# Fitting an antibody to a Leptospira PilZ domain-containing protein

This site posed a mixed chemical problem. It combined strands bearing nonpolar side chains, a nearby lysine and an aspartate-rich loop, so a binder had to cover greasy surface while finding partners for charges of both signs. The target was a PilZ domain-containing protein from Leptospira, possibly a single domain of it, and the binder was an antibody Fv. All structures and outcomes here were computed, not measured.

Target sequence: MRERRQSERIYSEELCKFKVIIRSSTSVFNGFIMNISDIGVAVVSTIQSEDNIIVGEVISGQIQFPDSWDKLKFDGVIARKDYVSNDDCDSLILGIKFSNRITLPPNILKLALFVGGR

Starting binder: VH: QVQLVQSGAEVKKPGASVKVSCKASGYTFFIDSIHWVRQAPGQGLEWMGYILLNVGETEYNQKFKDRVTMTRDTSTSTVYMELSSLRSEDTAVYYCARGILRNSSLKYWGQGTLVTVSS VL: DVVMTQSPLSLPVTLGQPASISCRSSQSLLSKIGNNLLHWFQQRPGQSPRRLIYKASNRSSGVPDRFSGSGSGTDFTLKISRVEAEDVGVYYCSQSLHDPTTFGGGTKVEIK

Modelled complex:
Amino acid sequence: MRERRQSERIYSEELCKFKVIIRSSTSVFNGFIMNISDIGVAVVSTIQSEDNIIVGEVISGQIQFPDSWDKLKFDGVIARKDYVSNDDCDSLILGIKFSNRITLPPNILKLALFVGGR
Amino acid sequence: QVQLVQSGAEVKKPGASVKVSCKASGYTFFIDSIHWVRQAPGQGLEWMGYILLNVGETEYNQKFKDRVTMTRDTSTSTVYMELSSLRSEDTAVYYCARGILRNSSLKYWGQGTLVTVSS
Amino acid sequence: DVVMTQSPLSLPVTLGQPASISCRSSQSLLSKIGNNLLHWFQQRPGQSPRRLIYKASNRSSGVPDRFSGSGSGTDFTLKISRVEAEDVGVYYCSQSLHDPTTFGGGTKVEIK
């Protein structure tokens, strides 16, 4: 049963190398993967003076693979919008629920084999 | 302990290029940024742009966009800033500074690298 | 670009006396989560800049408590409650909310 492994969130430092581009009706947003499953992705980005992203908003997006022309396109909804603050900067975290369960590519699935670091 | 160690002073002629290095030590977070800030003699601080150390993504201040290139070597945790088509006005101390993403408060600074452009 | 205006440009002070430096921005520095992305740096003669205060009012680790920051929106102040000889140098404000990051012109603090 491969479904349970693909359903679990993958956490790895290597995920930051995957850039996410999100397009809404009013804006384009860029960020990096914090974690991912076959049903959703968490994306971190710099905080901006203006953002128009709204929880519940339907979006389209793509995950750009490092060192490749390959992309994973998706449709989804903004399920969560969180702000995080530390002693250096403020960040925006978006939780995205995919419209349909996706098949995680091997270069992401292999990161689940590195248990314990994340 | 986070430290930023820069390459040594350089003397260049107008029209040349200079490449300054900044070696980051200590633990790196996945979205750590290295910013470059310069200071002409007797002048204030001027932000030039940044590079994400692990990702390699860059953003440049529009003023320098056509002349600056930032690169990195993740195996040595080193960032490079190259400024081309040097003019006498580019004489300055060039600092690297480290933080997180673009909106960093520039928590850590290198020692600075003097670049002198003279004919 | 967001313009950062510091005053005064030069600030001669007597040892043990307070000092106050103003920084004004051409746009609000208040982020969506309520933090002001305004930072203060000290540059001692011959040294690199050092972050003193981040997000308007938070002292960096190792910074003496005689330094304090205040303000919100567009008007910010750095205060030194009792100036010591080691406080000689140039002080810069900076904003990181808006692209590009910009700095104030600096305030030179000297002992008279």

H: and L: mark the binder's heavy and light chains, each numbered sequentially, and unprefixed residues belong to the target. Each round was compared with the parent sequence, the best design up to that point.

## Round 1: H:F30S

H:F30S raised predicted affinity relative to the parent sequence. The CDR-H1 phenylalanine had rested against C16 and V44, whereas serine only grazed C16. However, H:N54 gained a hydrogen bond to the C16 backbone, and H:V55 met K17. Removing the ring may have let CDR-H2 settle closer. The change was kept.

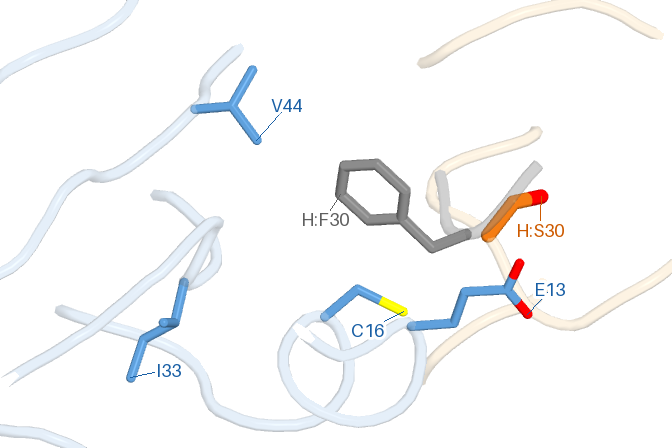
H:F30S near target E13, C16, I33 and V44, with the old side chain gray, the new one orange and target residues blue. Dashes in these pictures mark polar contacts in a single prediction; the description keeps to bonds found in a majority of the models.

## Round 2: H:S105T

With H:S105T in place, the binder matched the parent sequence in predicted affinity. This CDR-H3 serine had hydrogen-bonded to the side chain and backbone of D88. Threonine, also a hydroxyl residue, bonded to the D87 and D88 backbone. New salt bridges from H:R98 and L:R51 apparently offset hydrogen bonds lost elsewhere in CDR-H3. Serine stayed.

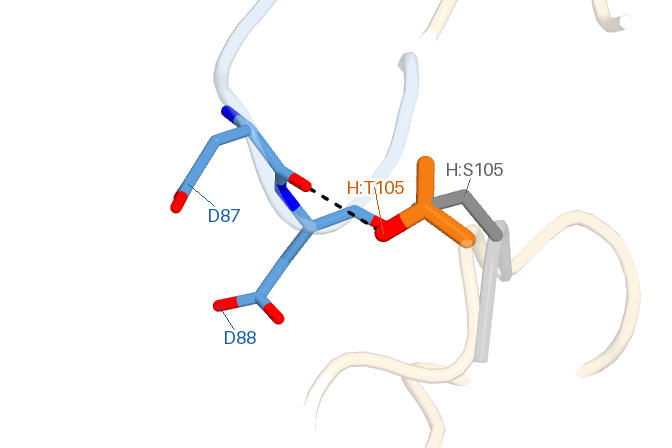
H:S105T beside target D87 and D88.

## Round 3: H:T28A + L:K32S + L:I33K + L:N35Y

On this prediction, H:T28A + L:K32S + L:I33K + L:N35Y made binding much weaker, and no reliable pose emerged. H:T28 had only brushed E13, but the CDR-L1 residues had been well engaged. L:K32 had bonded to the D51 backbone, L:I33 had lain against I47, Y83 and D90, and L:N35 had bonded to S85 and D90. Disrupting that loop was a plausible cause, though no single change could be blamed. The set was dropped.

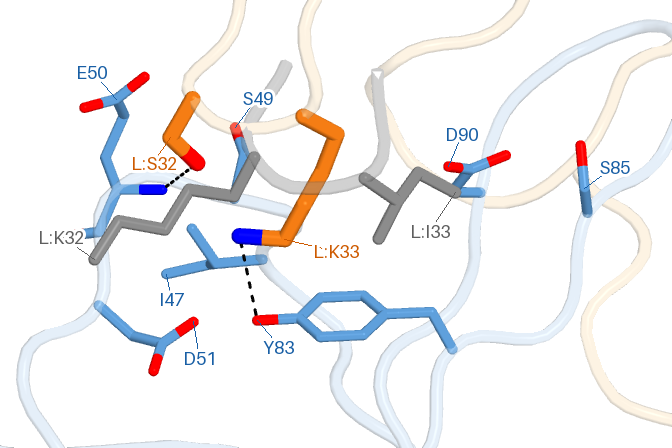
L:I33K and L:K32S near target I47, D51, Y83 and D90.

## Round 4: H:S30F + H:S33V + H:V55I + H:I100P

With H:S30F + H:S33V + H:V55I + H:I100P installed, the model gave an inferior binder. The restored phenylalanine contacted E13, C16 and M34, while H:I31 lost V44. Position H:33 stayed off the target, and H:I55 retained valine's partners. Proline, which lacks an amide hydrogen, lost the H:100 backbone bond to D88. Either that loss or the returning ring could have contributed, and none of these changes was kept.

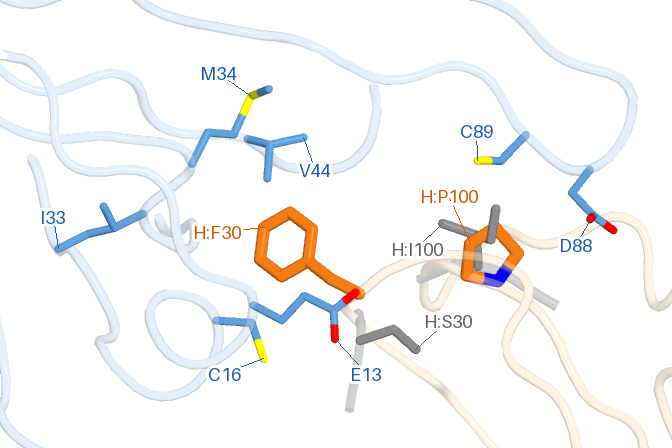
H:S30F and H:I100P near target E13, C16, M34, D88 and C89.

## Round 5: H:I31T

Compared with the parent sequence, H:I31T showed a large loss of predicted affinity. The CDR-H1 isoleucine had covered F32 and V44, but threonine made no lasting contact, and H:N54 also let go of C16. A smaller, polar side chain seemed poorly suited to this nonpolar patch. Isoleucine stayed.

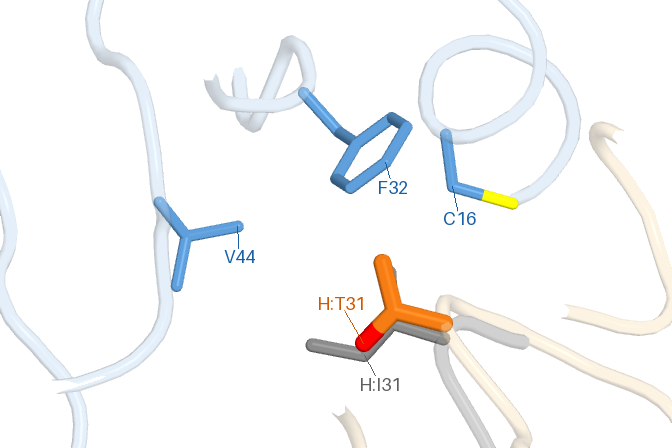
H:I31T beside target C16, F32 and V44.

## Round 6: H:R102Y

H:R102Y raised predicted affinity. The CDR-H3 arginine had only skimmed T46 and I47, whereas tyrosine lay against N30 and F32. H:L101 also reached F32, and H:R98 formed a salt bridge with D88, although H:I31 lost its hold on F32 and V44. An aromatic ring probably suited this strand surface better than a flexible, charged side chain. The variant became the parent sequence.

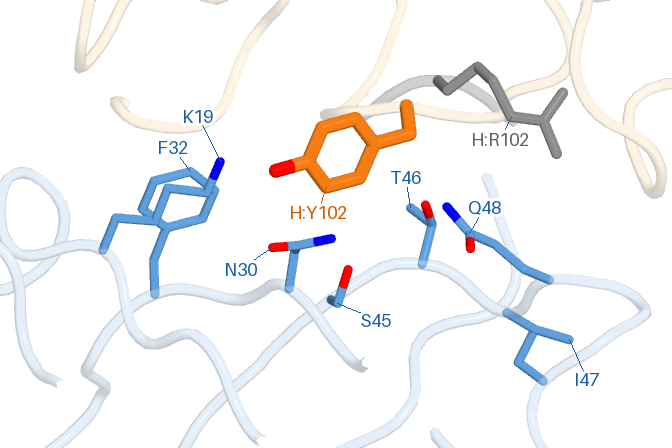
H:R102Y near target N30, F32, T46 and I47.

## Round 7: H:I100F

With H:I100F in place, the binder was predicted to underperform the parent sequence. Isoleucine had sat against D88 and C89. Phenylalanine kept C89 but traded D88 for T46, while H:Y102 lost F32 and H:N54 lost its packing against C16. The larger ring may have nudged CDR-H3 out of position, and it was not kept.

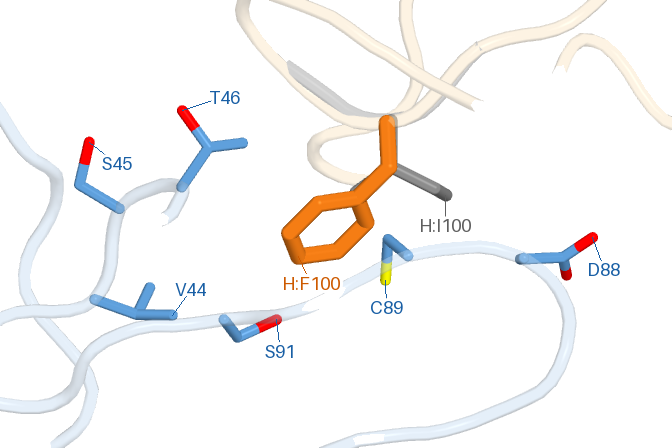
H:I100F near target T46, D88 and C89.

## Round 8: H:K107N

On this prediction, H:K107N weakened binding. The CDR-H3 lysine had lain against D87 and formed a salt bridge with it. Asparagine, shorter and neutral, hardly reached D87 or D88. New light-chain hydrogen bonds to C89 and D90 did not compensate, suggesting that this acidic loop favored a positive partner. Lysine stayed.

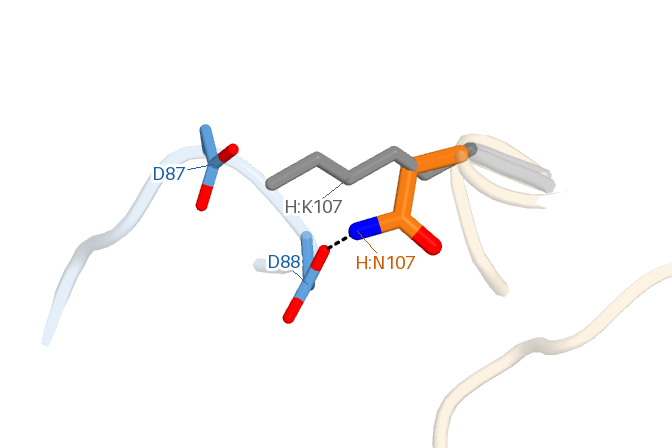
H:K107N beside target D87 and D88.

## Round 9: H:E57S

With H:E57S installed, the model gave a far inferior binder that it could not place with confidence. The CDR-H2 glutamate had formed a salt bridge with K19. Serine had neither the charge nor the reach to replace it, so that pairing was probably an important anchor. Glutamate stayed.

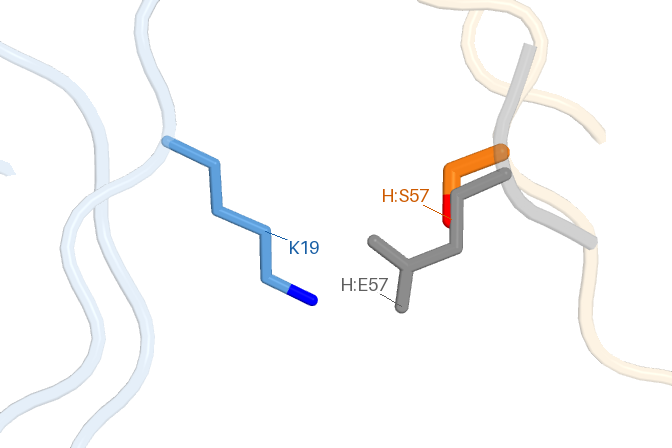
H:E57S near target K19, with the variant laid onto the earlier design's pose.

## Round 10: L:L37F

Compared with the parent sequence, L:L37F showed essentially no change in predicted affinity. The CDR-L1 leucine had grazed D90, whereas phenylalanine reached I47. H:I31 regained V44 and H:K107 paired with D88, but H:R98 and H:I100 lost their contacts with D88. The gains and losses seemed to cancel, and leucine stayed.

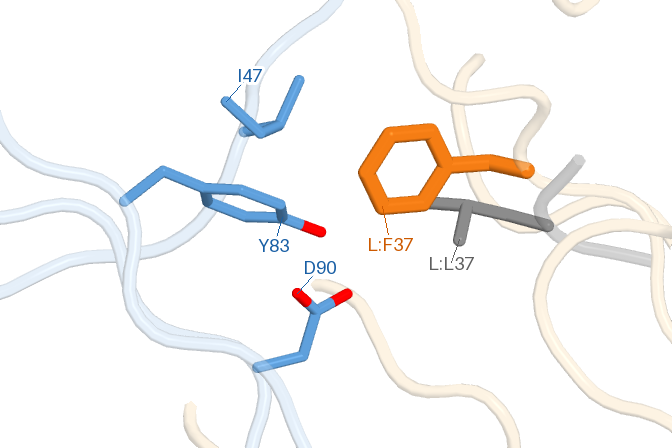
L:L37F near target I47, Y83 and D90.

## Round 11: H:S30L + H:L53P + H:I100Y + H:N103P

H:S30L + H:L53P + H:I100Y + H:N103P lowered predicted affinity. H:L30 contacted E13, and position H:53 remained off the target. H:Y100 kept D88 and C89 and added a backbone bond to D88. H:P103 still touched T46 but gave up asparagine's hydrogen bonds to it. The H:R98 salt bridge and the contact between H:Y102 and N30 also disappeared. Lost polar contacts may have mattered, but the changes could not be separated, and all were dropped.

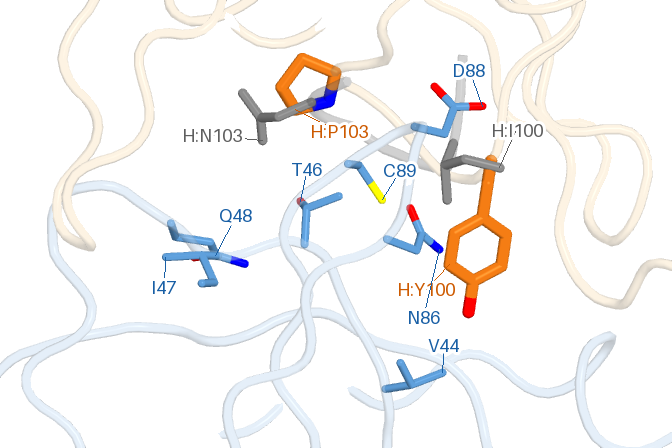
H:I100Y and H:N103P near target T46, D88 and C89.

## Round 12: L:K32G

With L:K32G in place, the binder was predicted to fall far below the parent sequence, and its pose became uncertain. Lysine had hydrogen-bonded to N52 and the D51 backbone. Glycine removed the side chain and may also have loosened CDR-L1. This fitted round 3, where the lysine had been replaced alongside other residues. The change was rejected.

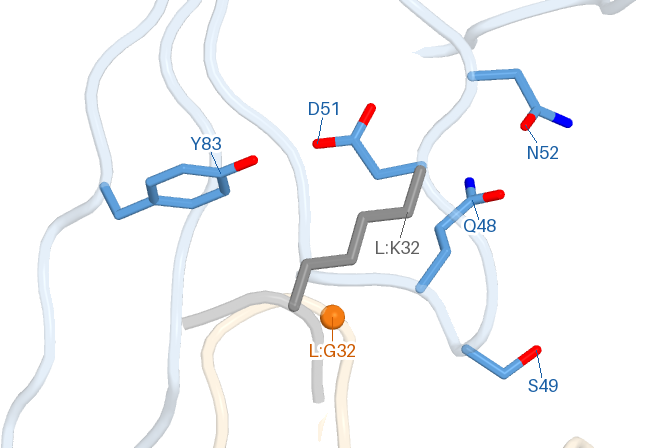
L:K32G near target S49, D51 and N52.

## Round 13: H:I31L + H:V55I + H:L101Q + L:L97Y

On this prediction, H:I31L + H:V55I + H:L101Q + L:L97Y strengthened binding. H:L31 rested on C16 and F32, where isoleucine had by then only grazed C16. H:I55 kept K17 and F32. H:Q101 gave up leucine's F32 contact but hydrogen-bonded to the V44 and T46 backbone, as its amide was well suited to do. In CDR-L3, L:Y97 extended leucine's S49 contact across I47 and Q48 and formed a backbone-to-backbone bond with S49. No change could take sole credit, and all were carried forward.

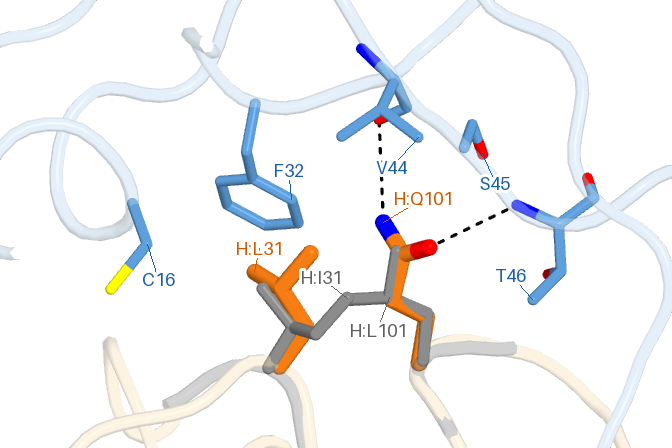
H:L101Q and H:I31L near target C16, F32, V44, S45 and T46.

## Round 14: H:Y102R + L:N35D + L:L37F + L:K55I

With H:Y102R + L:N35D + L:L37F + L:K55I installed, the model gave a much poorer binder with no dependable pose. H:Y102 had covered N30, and L:N35 had bonded to S85 and D90. L:K55, in CDR-L2, had bonded to S85 and N86 and formed a salt bridge with D90. Adding a negative charge near D90 while removing a positive one was plausibly costly, as was reversing round 6. L:L37F had been neutral alone on an earlier parent sequence. The set was dropped.

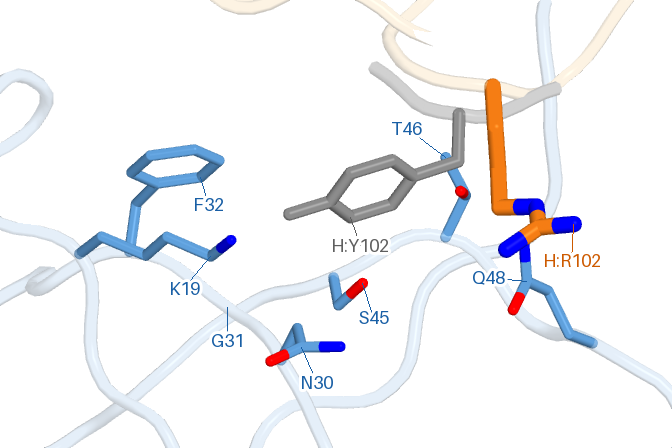
H:Y102R near target N30, F32 and T46, with the variant laid onto the earlier design's pose.

## The resulting design

The best design came from round 13 and carried H:F30S + H:I31L + H:V55I + H:L101Q + H:R102Y + L:L97Y. It was predicted to bind far better than the starting antibody, with a confidently modelled interface.

Final binder: VH: QVQLVQSGAEVKKPGASVKVSCKASGYTFSLDSIHWVRQAPGQGLEWMGYILLNIGETEYNQKFKDRVTMTRDTSTSTVYMELSSLRSEDTAVYYCARGIQYNSSLKYWGQGTLVTVSS VL: DVVMTQSPLSLPVTLGQPASISCRSSQSLLSKIGNNLLHWFQQRPGQSPRRLIYKASNRSSGVPDRFSGSGSGTDFTLKISRVEAEDVGVYYCSQSYHDPTTFGGGTKVEIK

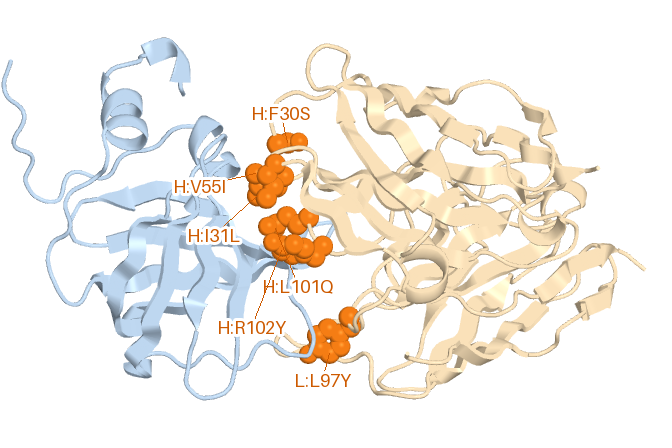
The final complex, with the target pale blue, the binder pale orange and side chains that differ from the start as orange spheres.

## What this target wanted

Around C16, N30 and F32, the predictions favored an aliphatic residue at H:31, tyrosine at H:102 and small serine at H:30, with H:L52 and H:I55 also covering F32. Along V44 to S49, the best design used amides at H:101 and H:103 for hydrogen bonds and L:Y97 for surface coverage, although these were never tested singly.

The predictions also favored complementary charge: glutamate at H:57 for K19 and lysine at H:107 for D87. H:R98, L:R51 and L:K55 supplied further positive partners for the acidic loop, supported by hydrogen bonds from H:S105 and L:N35. Lysine was preferred at L:32, beside D51.

The predictions argued against stripping the charge from H:57, H:107 or L:32 and against threonine at H:31. They also disfavored replacing H:I100, since every variant with an aromatic residue or proline there fared worse, though only phenylalanine was tested alone.